# Mutating a minibinder against a DUF2577 protein

The target is a DUF2577 domain-containing protein from Bacillales. Its binding site combines largely hydrophobic strands with neighbouring helices and loops, and includes several charged side chains.

Target sequence: MAFKPEFPTEGSPISKLFGLMGYVGYNPGGNIVRATVVKEPPNLAVRVDGETIDTSIDGLVCNPELLPHSEIVTINDERVAIEYDNKLNVGTKVYAFEPEHRQLLYILTLAE

Starting minibinder, 67 residues: SNLSPFGKFLAFQVGLLESIAAQGVDDEVRDLIEQFKAEAAKEVPDEKKLSKLFHKILKLIFDRQNQ

A model of the two together, with the target as the first chain:
């Protein structure tokens, strides 16, 4: 039985990222904010700096590179799967895009 | 589409950075955005270089918003 992650690379998060591209091009308002991971995937939640309320998974769109994923590469004509672990541990800081008129937060990269 | 999830994210990054630049950024940030776009347009982009540029751009924007 194949287990599919809660954040599928082809599912809702990717569709929301393409929707954001259209939104940003038409509605230019938003901020780059920093947030801290308060719950790990699959029930990812973050808290934006200075806020007291967490943004839980229903309000998040996440860069798939930060989530557990696999990559198929070719080494010496052999296909090899490389597994990448979750990068969003509790306490990890990220940069995110916060659109002015939407209740979504787009997790973009580690802030270190 | 024909794009992988990571290729779709790269397209998103370019679109976001273009929108940010269009709203007005200083010359330093604009130059970094142009460097990102140039690397992204290569036949085989350097993923680490893209990641470092993206992080630097977002950090500068964040820091300047909070000065």
């Amino acid at each position: 039985m194949a287990f599919k992650p809660e954040f599928p690379t082809e599912g809702s998060p990717i569709s929301k990222l393409f929707g954001l591209m259209g939104y940003v091009g038409y509605n230019p308002g938003g901020n780059i904010v920093r947030a801290t991971v308060v719950k790990e995937p699959p029930n990812l939640a973050v808290r934006v700096d200075g806020e007291t309320i967490d943004t839980s998974i229903d309000g998040l769109v996440c860069n798939p590179e930060l989530l557990p994923h696999s990559e198929i590469v070719t080494i010496n004509d052999e296909r090899v799967a490389i597994e990448y672990d979750n990068k969003l541990n509790v306490g990890t800081k990220v940069y995110a895009f916060e659109p002015e008129h939407r209740q979504l937060l787009y997790i973009l990269t580690l802030a270190e | 589409s024909n794009l992988s999830p990571f290729g779709k994210f790269l397209a998103f990054q370019v679109g976001l950075l273009e929108s940010i630049a269009a709203q007005g950024v200083d010359d330093e940030v604009r130059d970094l955005i142009e460097q990102f776009k140039a690397e992204a347009a290569k036949e085989v982009p350097d993923e680490k270089k893209l990641s470092k540029l993206f992080h630097k751009i977002l950090k500068l924007i964040f820091d300047r918003q909070n000065q």

All structures and binding outcomes here come from computed models of the complex, not from measurements. Each step mutates the incumbent, the best design so far, which is initially the starting minibinder.

## Step 1: K59F

Binder K59, in helix 3, rests against target Y95. May I ask whether K59F loosens the binder's hold?

Prediction: Yes, the modelled hold is greatly reduced, and K59 stays. Phenylalanine still meets Y95, so the contacts do not explain the loss.

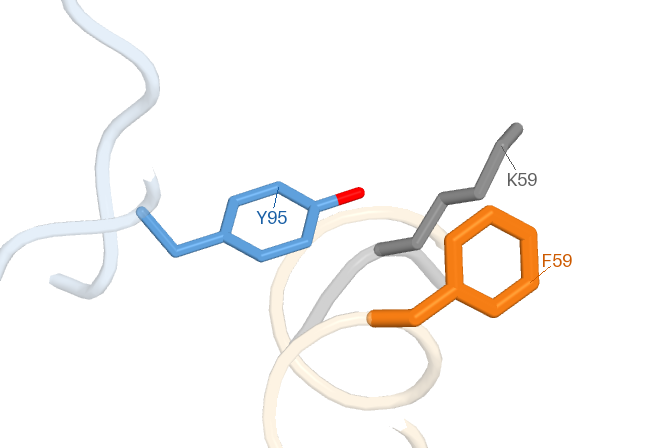
K59F beside target Y95, with the old side chain gray, the new one orange and target residues blue. Throughout, dashed lines are the polar contacts of just the one model drawn; the discussion ignores those that don't recur across predictions.

## Step 2: F62N

Binder F62, in helix 3, lies across target strand residues I32, V33, R34 and Y95. Any binding penalty from F62N?

Prediction: Yes, a penalty is expected, and the incumbent stands. Asparagine keeps Y95 and hydrogen-bonds to the I32 backbone, but this probably cannot replace the ring's broad coverage.

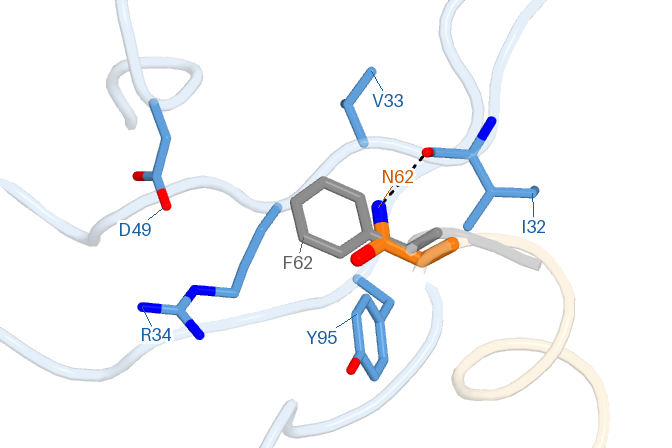
F62N with target I32, V33, R34 and Y95.

## Step 3: F12A

In helix 1, binder F12 nestles among target L17, L20, M21 and L108. Would F12A be worth keeping for binding?

Prediction: No, computed binding declines sharply. The binder cannot be placed reliably, perhaps because a methyl group fills so little of this hydrophobic patch.

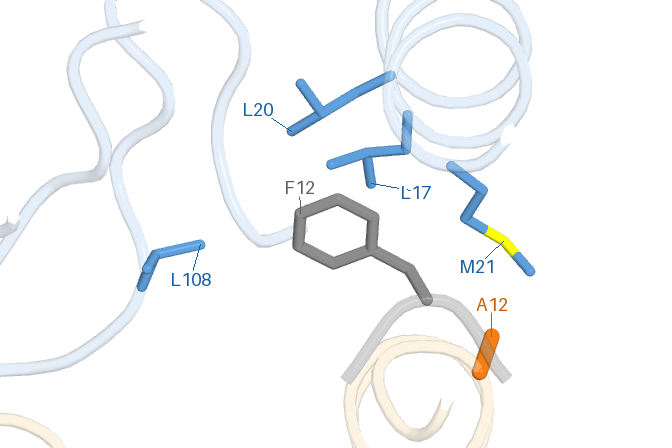
F12A overlaid on the incumbent's pose, with target L17, L20, M21 and L108.

## Step 4: Q23Y and Q65M

Binder Q23, in helix 1, touches target P28 and hydrogen-bonds to its backbone. Binder Q65, in helix 3, bonds to the backbone of target I32. Weaker or stronger: the binder with Q23Y and Q65M?

Prediction: Much weaker in the model, with no dependable placement, so both are dropped. Losing the hydrogen-bonding amides may be responsible, though neither mutation is tested alone.

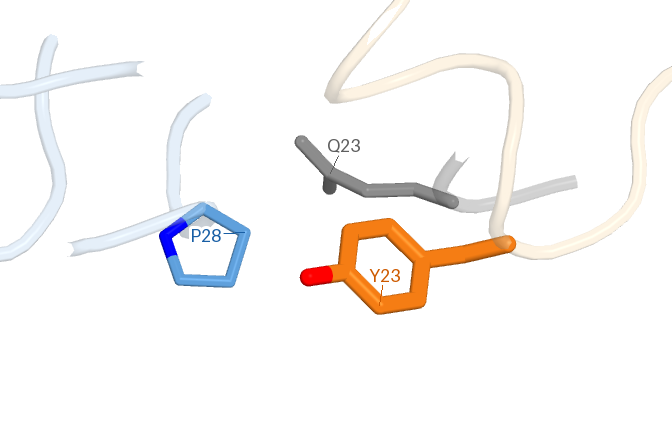
Q23Y overlaid on the incumbent's pose, beside target P28.

## Step 5: F12L and F54N

Binder F12 touches target L17, L20, M21 and L108, while binder F54, in helix 3, meets target L108 and T109. How would F12L and F54N change engagement with the target?

Prediction: They greatly weaken modelled engagement and are discarded. Binder L12 reaches target F18 and M21, and binder N54 only grazes L108 and T109. Reduced coverage of L108 is a plausible cause, and either mutation could contribute.

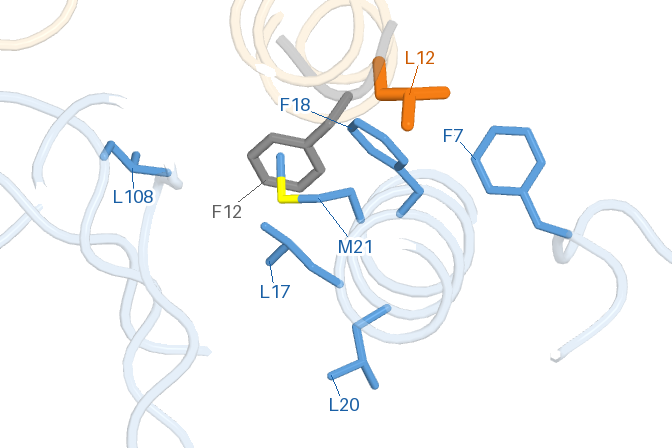
F12L with target L17, F18, L20, M21 and L108.

## Step 6: L16Y and L58Y

Binder L16, in helix 1, contacts target V24, F97 and L108. Binder L58, in helix 3, contacts target I32, Y95 and L108. Is the effect of L16Y and L58Y on affinity positive, negative or null?

Prediction: Strongly negative, as computed, so both leucines remain. The arrangement of the complex becomes uncertain. One or both tyrosines may be too bulky or polar for the space around L108.

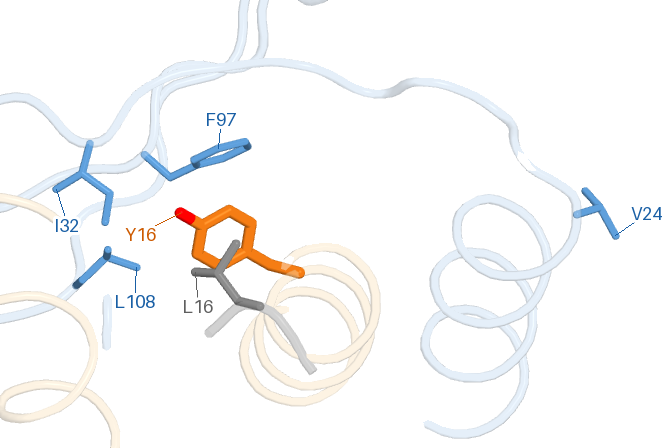
L16Y with target V24, I32, F97 and L108.

## Step 7: F54Y and Q65F

Binder F54 leans on target L108 and T109, and binder Q65 hydrogen-bonds to the target's I32 backbone. If you don't mind my asking, do F54Y and Q65F reduce the hold?

Prediction: Yes, the predicted hold is far weaker, and the pair is rejected. No trustworthy pose emerges. A hydroxyl may be unwelcome at 54, and a phenyl ring at 65 cannot make the amide's hydrogen bond, but the two effects cannot be separated.

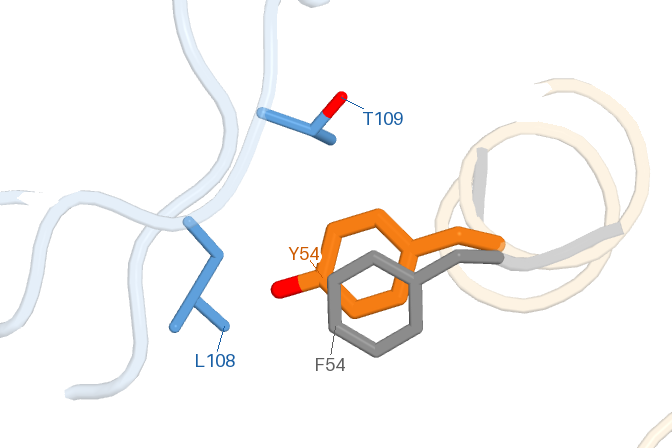
F54Y overlaid on the incumbent's pose, with target L108 and T109.

## Step 8: F62L

Binder F62 spans target I32, V33, R34 and Y95. Does F62L carry a binding penalty?

Prediction: Yes, a large computed penalty, with the binder's position left unclear. F62 stays. Leucine fares worse than asparagine, suggesting that hydrophobicity alone is not enough and the flat ring matters.

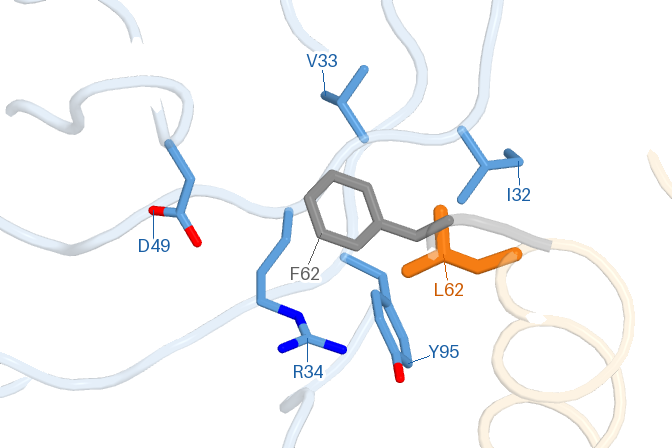
F62L with target I32, V33, R34 and Y95.

## Step 9: F12M

Binder F12 sits against target L17, L20, M21 and L108. If F12M were adopted, would binding justify keeping it?

Prediction: No, expected binding falls steeply, and the pose is unreliable. As with alanine, the missing aromatic ring is a likely cause, even though methionine is sizeable and hydrophobic.

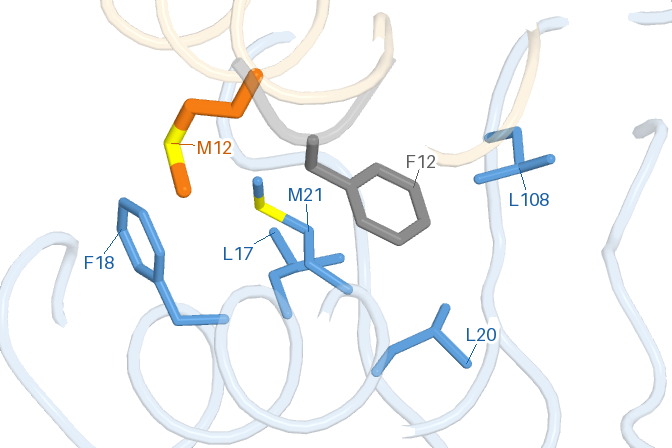
F12M overlaid on the incumbent's pose, with target L17, L20, M21 and L108.

## Step 10: F9L and H55W

Binder F9, in helix 1, touches target L17, N63, P64 and L108. Binder H55, in helix 3, touches target Y95. Weaker or stronger: the binder with F9L and H55W?

Prediction: Far weaker as modelled, without a credible placement, so neither is kept. Leucine may leave a gap or tryptophan may crowd Y95, but this step cannot tell which.

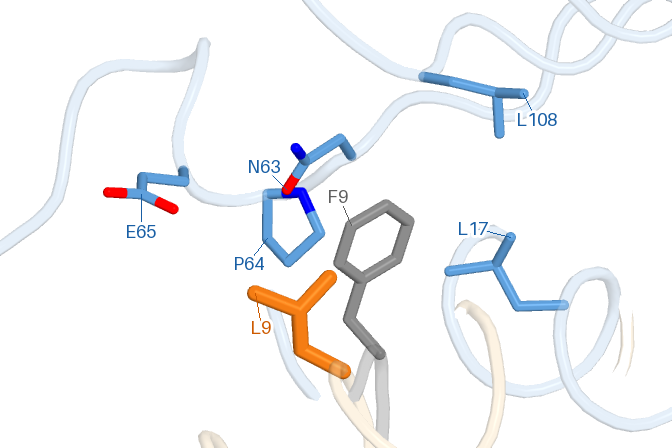
F9L overlaid on the incumbent's pose, with target L17, N63, P64 and L108.

## Step 11: F62E

Binder F62 covers target I32, V33, R34 and Y95. How would F62E change the binder's engagement?

Prediction: It severely weakens predicted engagement, and the incumbent stands. Glutamate could in principle pair with R34, but no convincing complex forms. All three replacements at 62 lose ground, which points to a need for the ring.

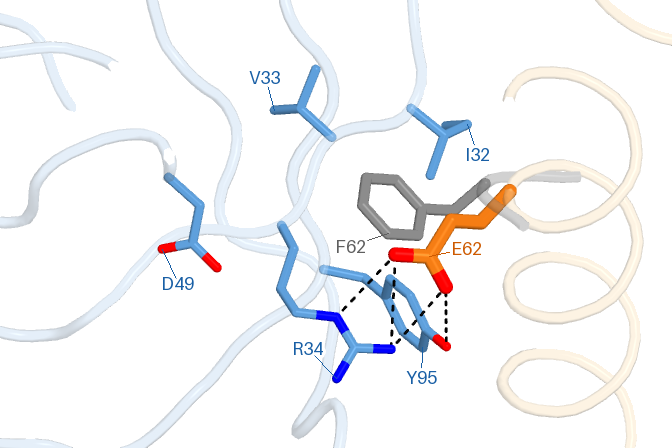
F62E with target I32, V33, R34, D49 and Y95.

## Step 12: E47R

Binder E47, in helix 3, lies close to target E65. Is the effect of E47R on affinity positive, negative or null?

Prediction: Positive for computed affinity, and E47R joins the incumbent. Arginine forms salt bridges with target E65 and E71, probably turning repulsion into attraction. Elsewhere, binder P5 gains contact with target P64, and binder Q23 loses its hydrogen bond to target P28.

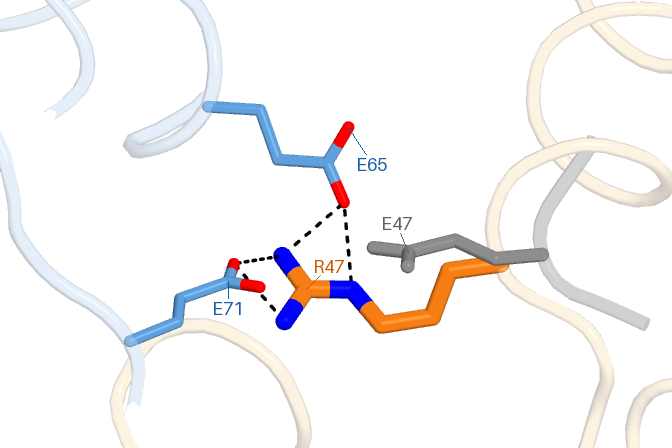
E47R with target E65 and E71.

## Step 13: G7E and I61V

Binder G7, in helix 1, has no consistent target contact, while binder I61, in helix 3, touches target I32. Might I ask whether G7E and I61V reduce the hold?

Prediction: No, the modelled hold becomes firmer, and both are carried forward. The pose shifts, with binder V61 still on I32 and binder E7 lacking a regular partner. The contacts do not explain the gain. Replacing glycine may steady the helix, but neither mutation can be credited alone.

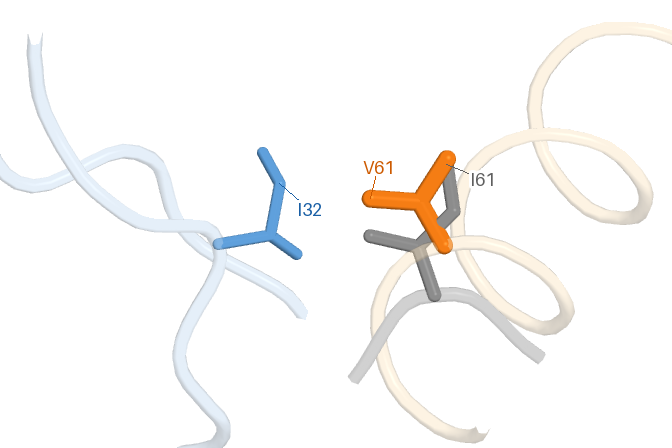
I61V beside target I32.

## Step 14: L58I

Binder L58 sits among target I32, Y95 and L108. Any binding penalty from L58I?

Prediction: None; it is a predicted bonus, and L58I enters the incumbent. Isoleucine keeps those partners and adds target T109. As the pose shifts, binder F9 gains target C62 and binder H55 gains T109, while binder I20 and V61 leave I32. Branching nearer the backbone may seat helix 3 better on the strands.

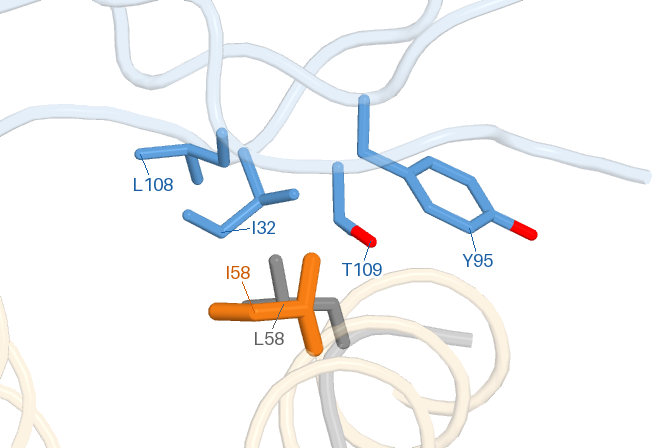
L58I with target I32, Y95, L108 and T109.

## Step 15: V14L

Binder V14, in helix 1, makes no persistent target contact. Would V14L be worth keeping for binding?

Prediction: Not especially; computed binding barely changes, so V14 stays. The pose moves, but leucine also finds no lasting partner, which probably explains the indifference.

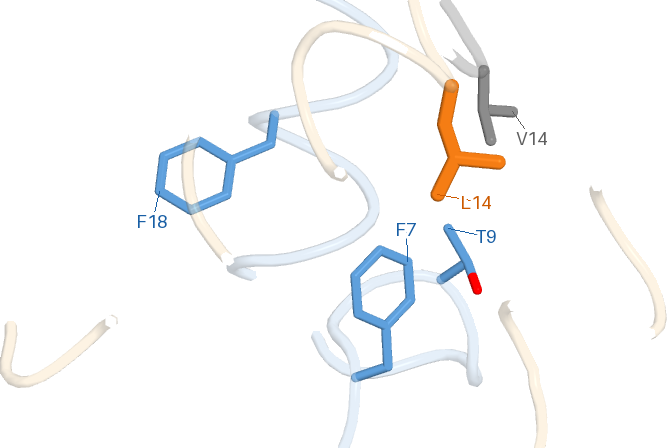
V14L with target F7, T9 and F18.

## Step 16: F12Y

In the incumbent's present pose, binder F12 rests on target Y106 and L108. Weaker or stronger: the binder with F12Y?

Prediction: Neither; modelled binding is about the same, and F12 stays. The binder shifts, with tyrosine touching Y106 but no longer L108. Retaining a ring may explain the tolerance, although the nonaromatic replacements are tested in a different pose.

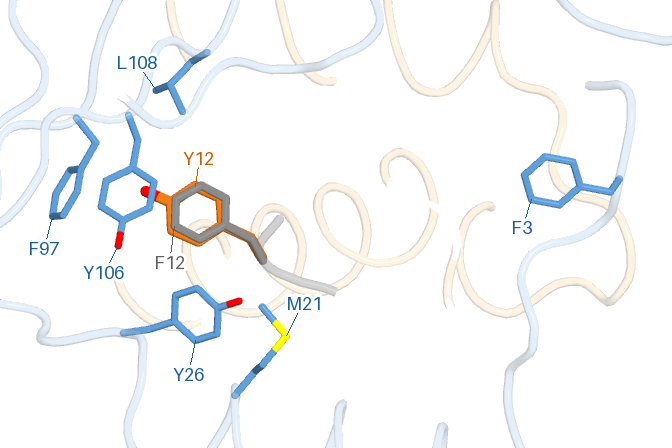
F12Y with target F97, Y106 and L108.

## What this target wants

The best design is the incumbent from step 14, carrying G7E, E47R, L58I and I61V. It ranks far above the start in predicted binding, and its interface is modelled with confidence.

Final sequence: SNLSPFEKFLAFQVGLLESIAAQGVDDEVRDLIEQFKAEAAKEVPDRKKLSKLFHKIIKLVFDRQNQ

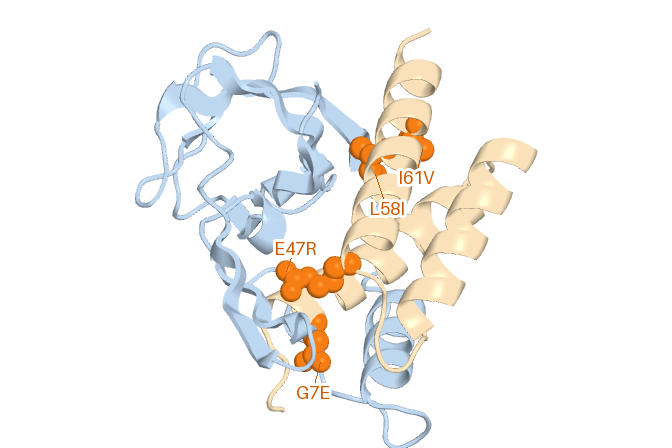
The final complex, with the target pale blue, the binder pale orange and side chains that differ from the start as orange spheres.

The predictions favor a hydrophobic cluster around target L108, built from binder F9, F12, L16, F54 and I58. Position 12 appears to need an aromatic ring, and position 58 prefers isoleucine to leucine. Binder F62 is the best side chain tried for covering target I32, V33, R34 and Y95.

Around this cluster, the models favor arginine at binder position 47, which in the final complex forms a salt bridge with target E65 and touches target E71. They also prefer lysine to phenylalanine at 59. Binder P5 and F6 cover target P64, while binder H55 and Q65 hydrogen-bond to the backbones of target L110 and I32, respectively, though no step isolates these four residues.

The predictions argue against an acidic side chain facing target E65 and against removing the rings at binder positions 12 and 62. Less certainly, since the evidence comes from paired mutations, they also discourage bulkier or more polar residues at 16, 54 and 58, and hydrophobic replacements for binder Q65.